# A minibinder against a Ruminococcus Gp15 family bacteriophage protein

## The starting design and how it sits

The starting design is a 69-residue minibinder that lays its β-strands against helices and loops of a Gp15 family bacteriophage protein from Ruminococcus. All structures and binding outcomes here are predictions, with no experimental measurement behind them.

Target sequence: MLHPLYDRLPDTVSVQGKPYPVVTDYREWLSFLEMLADETYTAEERVLCAMAWYRARPPCNIAEAYQALLRYASCADMPHTGRETGKSENTQLLSYTYDGAYIISDFLRFYQIDLTTDALHWYKFRLLLEALPDESAVKQRVAYRSINLAEIKDKSQRKRIRKIKDSLWIPTNKKLDAGQVGAVFG

Starting binder sequence: MFKKGKIVEVEYDEKRHVDNSLLRFEDTLYVAIKDKKGELYLVKVELLKEEKLSNSKKKFYLKILEDVE

The two are predicted to dock like this:
Amino acid sequence: MLHPLYDRLPDTVSVQGKPYPVVTDYREWLSFLEMLADETYTAEERVLCAMAWYRARPPCNIAEAYQALLRYASCADMPHTGRETGKSENTQLLSYTYDGAYIISDFLRFYQIDLTTDALHWYKFRLLLEALPDESAVKQRVAYRSINLAEIKDKSQRKRIRKIKDSLWIPTNKKLDAGQVGAVFG
Amino acid sequence: MFKKGKIVEVEYDEKRHVDNSLLRFEDTLYVAIKDKKGELYLVKVELLKEEKLSNSKKKFYLKILEDVE
């Protein structure tokens, strides 16, 4: 368990007790997540492409090397409190692509961190993103997306909230919506 | 598993995201090869020659530079 107040943020992964240096910048790890989500990769291609996230020779056993990267990308060693409120039926609440401008703006406004120029450790990026105050643009967008319209009894307010949710919709990468994928990644 | 000095052959297909499992870290070349159980291992190698098989495929002849257990 990593302790954020005492421990240095990790720049290695551990495999069979040995440390292996990895990239740490948040941009690299967002790119890693994009590679994992890209359905044009075979499983073997993902495993092999993932080795590029090591800064030096990776562990000899590639399956173990890959699993270590997955744990790092998920920030598995970090304690997580105030987890996102439950998703309903696999609804995505935040998109790094669709919400990127608001993430950049909020980091500048609340932390004086310019994500367009500054290096930032992946773990610190994740911690700061989760810690954004409730009035931040990112947290407001997540909060509205999470509202269950069926639980709103006032008809006028339900209509208003629906309008807001429609404006915040995240296009999904489903088979039925394949024609929209190119527009949402722009 | 793989023994230093052995020569292995791997195919390269430039139409894929990751070609032939050949990786470079700094100036050292590595290949991902499967053992008898089907597990992938990264092994240090030296490129001896390459041979064109088709418009998109090549064969690489690689000398194993380290033992892998």

On the binder's fourth strand, L40 and L42 form backbone hydrogen bonds with target I62 and C60, respectively. On its second strand, L23 touches target M51, while F25 covers M51, Y54 and A56 through P58. Binder R16, K34 and E66 form salt bridges with target E45, E44 and R57, respectively.

Every swap is in the binder, and each variant is built on and compared with the running best, initially the starting design.

## The fourth strand and the flanking loops

L42R/E66I is predicted to bind more weakly and is set aside. Binder L42 normally rests against target P58 and I62, and binder E66 pairs with target R57. The variant has no reliable pose. Placing a charge on a nonpolar patch and removing a salt bridge are both plausible costs.

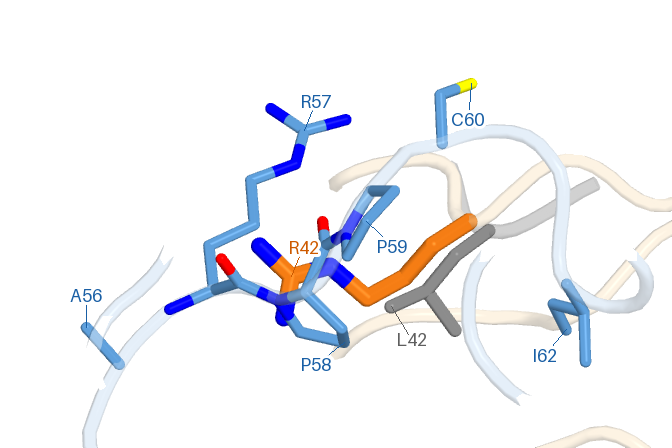
L42R overlaid on the earlier pose near target R57, P58, C60 and I62, with the old side chain gray, the new one orange and target residues blue. These views use one predicted model apiece and draw its polar contacts as dashes; the text goes by what most predictions agree on, which may be fewer bonds.

H17R/E26D is expected to help and becomes the running best. Like the histidine, binder R17 hydrogen-bonds to target T40 and touches target Y41, but it leaves target E45. Binder R16 also loses its salt bridge, and binder V18 its contact with target C49. Position 26 has no steady contact in either form, so the contacts do not explain the gain.

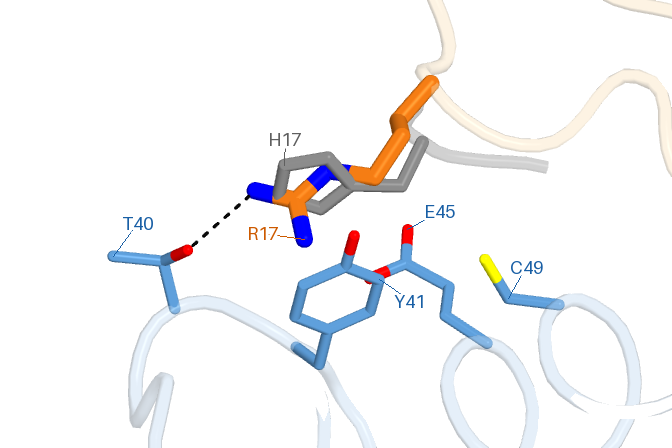
H17R beside target T40, Y41, E45 and C49.

R17I/N20F is predicted to be severely damaging. Isoleucine lacks the polar side chain with which binder R17 may engage target T40, and phenylalanine adds bulk where binder N20 meets target L48. No dependable pose emerges, and either swap could be responsible.

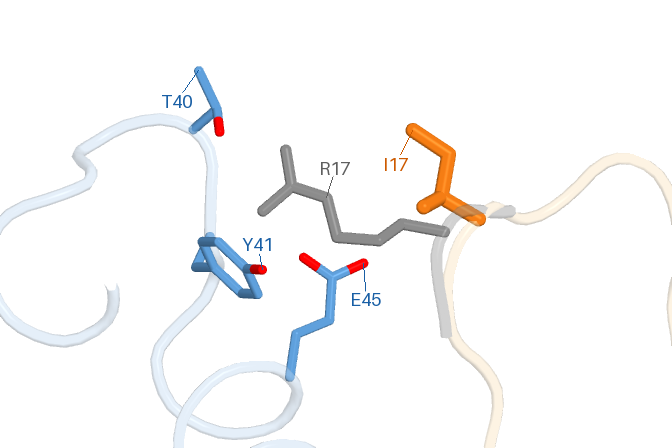
R17I beside target T40, Y41 and E45.

L40F/Y41F is predicted to weaken binding greatly. Binder F40 keeps the leucine's packing on target E44 and I62 and its backbone bond. Binder F41 still lies on target C60 and N61 but loses the hydrogen bond to N61, while binder R16 regains its salt bridge. These small contact changes do not readily account for so large a loss.

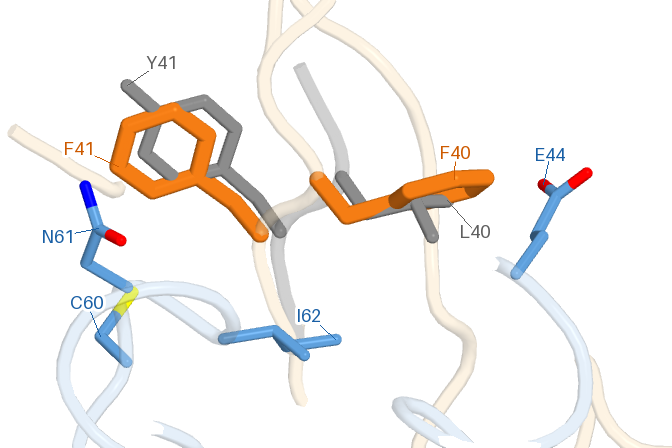
L40F/Y41F near target E44, C60, N61 and I62, with the old binder overlaid on the new pose.

Y30D/L42D is also expected to hurt badly. Aspartates replace the ring of binder Y30, which lies against target R57, and the leucine that covers target P58 and I62. The pose becomes uncertain, perhaps because short, charged side chains replace that packing poorly and are costly to bury.

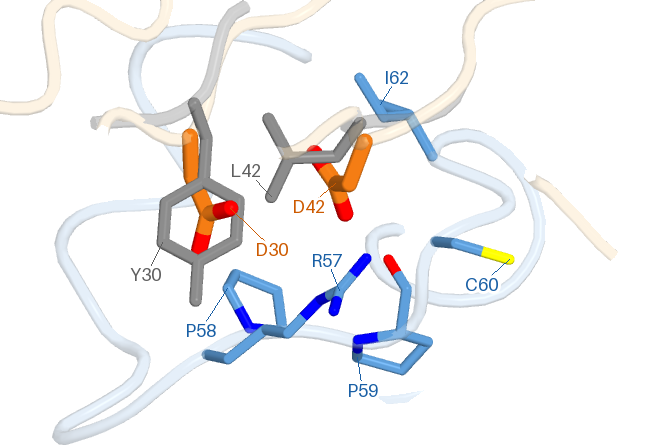
Y30D/L42D overlaid on the earlier pose near target R57, P58, C60 and I62.

L40F alone is predicted to bind much more weakly. The leucine fits against target E44 and I62, whereas the phenylalanine variant cannot be placed with confidence. The earlier loss with L40F/Y41F therefore need not come from the missing tyrosine hydroxyl, and a rigid ring may simply suit position 40 poorly.

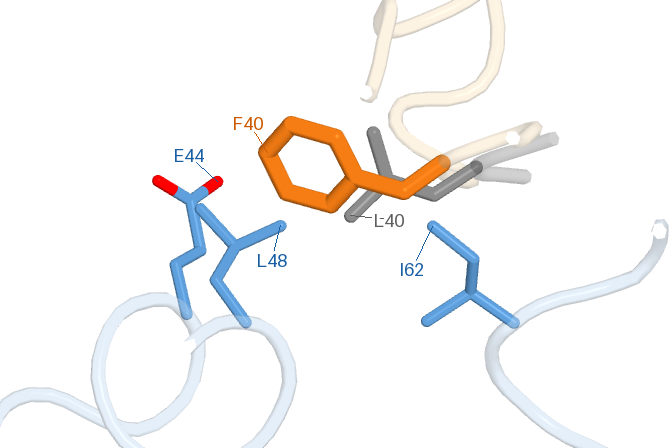
L40F beside target E44, L48 and I62.

## The sheet facing target L48 through I62

L23Y is predicted to strengthen binding and is carried forward. The leucine touches only target M51. Tyrosine keeps that contact, packs against target L48 and hydrogen-bonds to the L48 backbone, while binder V18 regains target C49. The likely advantage is that one side chain now offers both a broad nonpolar face and a hydroxyl able to reach a polar partner.

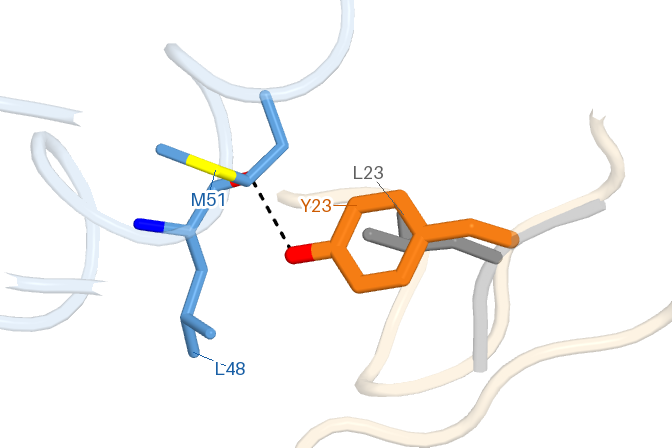
L23Y beside target L48 and M51.

For L42V, the prediction is much weaker binding. Valine retains the contacts with target P58 and I62 and the backbone bonds to target R57 and C60. Elsewhere, binder F25 gains target R55, but binder R17 leaves target T40 and binder Y41 loses its hydrogen bond to target N61. A shorter side chain, branched close to the backbone, may fill the site less well despite touching the same residues.

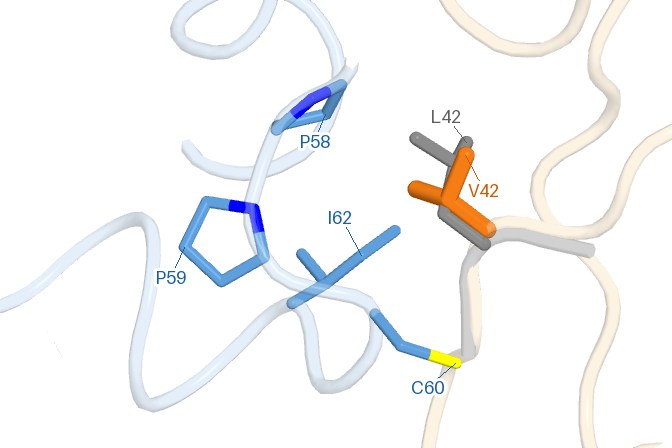
L42V beside target P58, P59, C60 and I62.

F25L/V68F is expected to hurt considerably. It removes the binder ring that spans target Y54, A56, R57 and P58, and enlarges the binder valine resting on target C60. With no trustworthy pose, lost coverage at one site cannot be distinguished from crowding at the other.

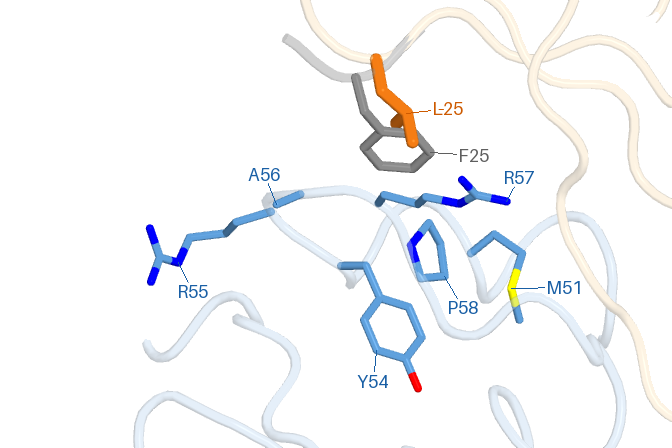
F25L overlaid on the earlier pose near target M51 and Y54 through P58.

Y23L/L42I is predicted to be highly damaging. Binder position 23 falls back to touching only target M51, giving up its packing and hydrogen bond at target L48. Binder I42 keeps the leucine's contacts and adds M51. Reversing a favorable swap probably contributes to the loss, though isoleucine, which branches near the backbone as valine does, may also fit poorly.

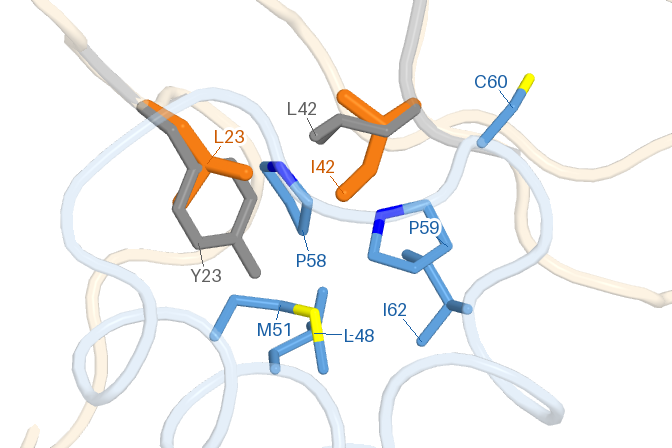
Y23L/L42I beside target L48, M51, P58, C60 and I62.

Y30W/L40M is predicted to weaken binding sharply. Binder W30 still lies on target R57, and binder M40 adds target E44 to the leucine's current contacts with L48 and I62. However, binder E66 loses its salt bridge with R57, and binder V68 leaves target C60. The larger ring might displace the binder's tail, but the effects of the two swaps cannot be separated.

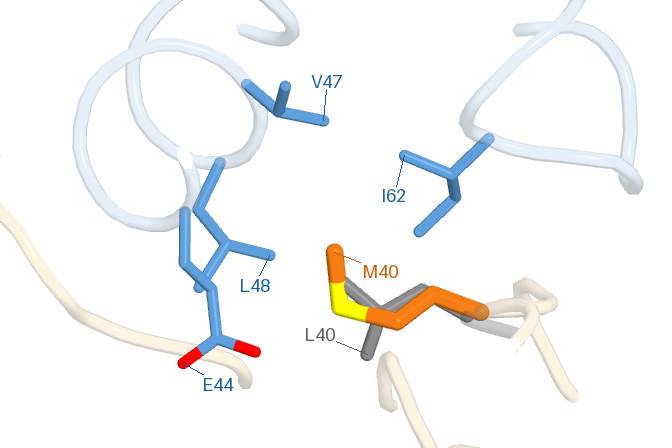
L40M beside target E44, V47, L48 and I62.

F25R is predicted to bind far more weakly. The phenylalanine's packing across target Y54 through P58 gives way to an unresolved pose. Arginine puts a positive charge near target R55 and R57 and, like the earlier leucine, lacks an aromatic ring. Both variants are consistent with this loop preferring a flat, nonpolar partner.

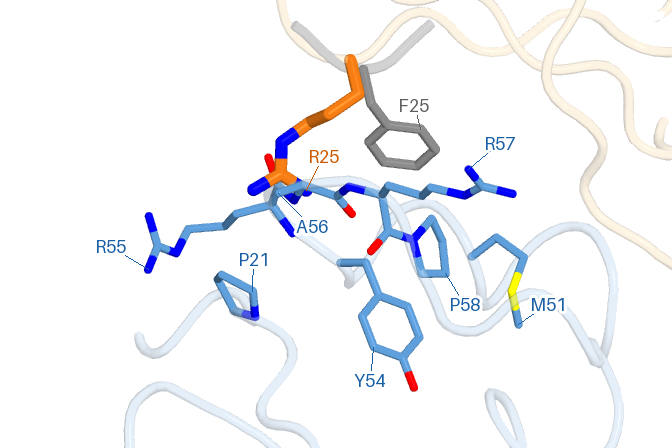
F25R overlaid on the earlier pose near target M51 and Y54 through P58.

## Around target L48 and I62

A32D/E66Q is expected to hurt substantially. Binder A32 only grazes target L48 and I62, so aspartate would bring a charge into nonpolar surroundings. Glutamine removes the charge with which binder E66 pairs with target R57. Either change could explain why no convincing pose is found.

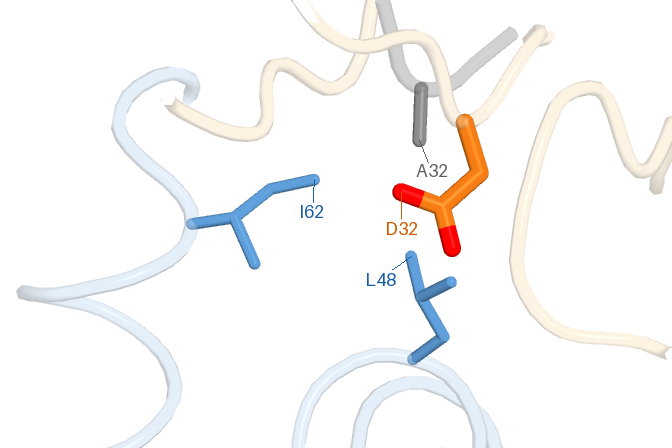
A32D overlaid on the earlier pose near target L48 and I62.

V18I is predicted to be tolerated, leaving binding about the same, and the running best keeps its valine. Isoleucine preserves the contacts with target E45 and C49 and also reaches L48. An added contact thus does not necessarily bring a predicted benefit.

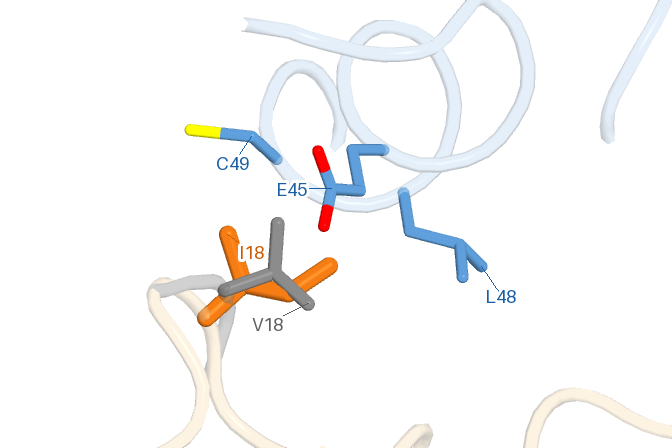
V18I beside target E45, L48 and C49.

S21G/L42M is predicted to bind more tightly and becomes the running best. Binder M42 keeps the leucine's backbone bonds and its packing on target P58 and I62, and extends to M51 and C60. Binder position 21 has no steady contact before or after. The hydrogen bonds from binder R17 to target T40 and from binder Y41 to target N61 disappear, so neither seems essential. Methionine's flexible reach is a plausible source of the gain, although glycine could contribute by changing the loop's shape.

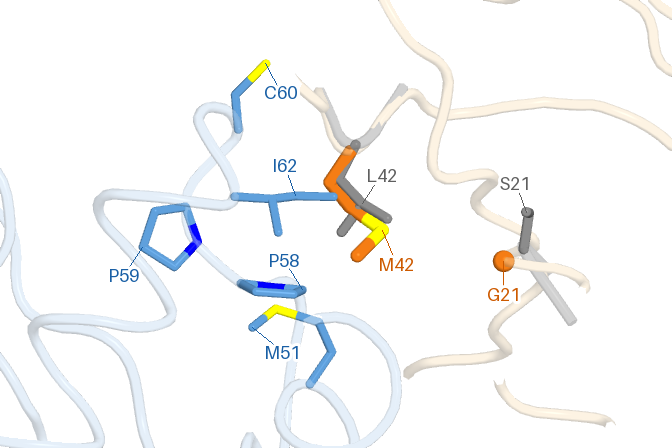
S21G/L42M with target M51, P58, P59, C60 and I62.

## What the target wants from a binder

The best design overall carries H17R/S21G/L23Y/E26D/L42M. It has a confidently modelled interface and is predicted to bind much more tightly than the starting design.

Final binder sequence: MFKKGKIVEVEYDEKRRVDNGLYRFDDTLYVAIKDKKGELYMVKVELLKEEKLSNSKKKFYLKILEDVE

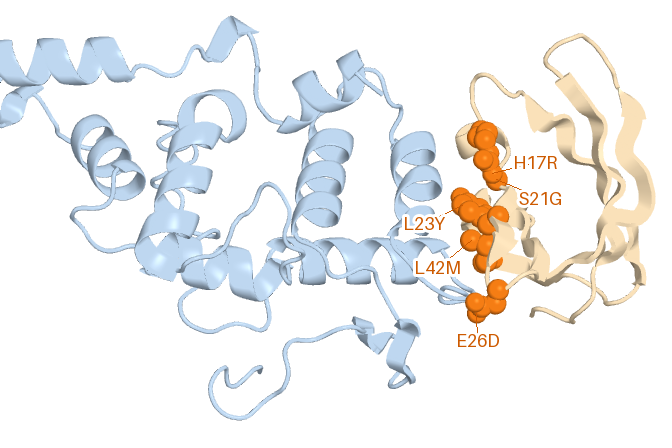
The final complex, with the target pale blue, the binder pale orange and side chains that differ from the start shown as orange spheres.

The predictions favor a binder strand whose backbone bonds to target R57, C60 and I62, with nonpolar side chains of the right shape. At binder position 40, that means leucine rather than phenylalanine. At position 42, it means methionine or leucine, long enough to cover target P58 and I62 and unbranched next to the backbone. On the second strand, they favor tyrosine at position 23, bonding to the backbone of target L48, and phenylalanine at position 25, spread across target Y54 through P58.

Around this core, the best design keeps binder Y30 against target R57, and binder Y41 and V68 against target C60. Binder R16, K34 and E66 pair with target E45, E44 and R57, although no single swap tests these salt bridges. Binder R17 and D26 arrive together with a predicted gain, but neither holds a steady contact in the final model.

The clearest swaps to avoid, each predicted to be strongly damaging alone, are F25R, L40F and L42V. Charges at binder positions 32 and 42 and loss of the acid at position 66 also look unfavorable, though that evidence comes only from paired swaps.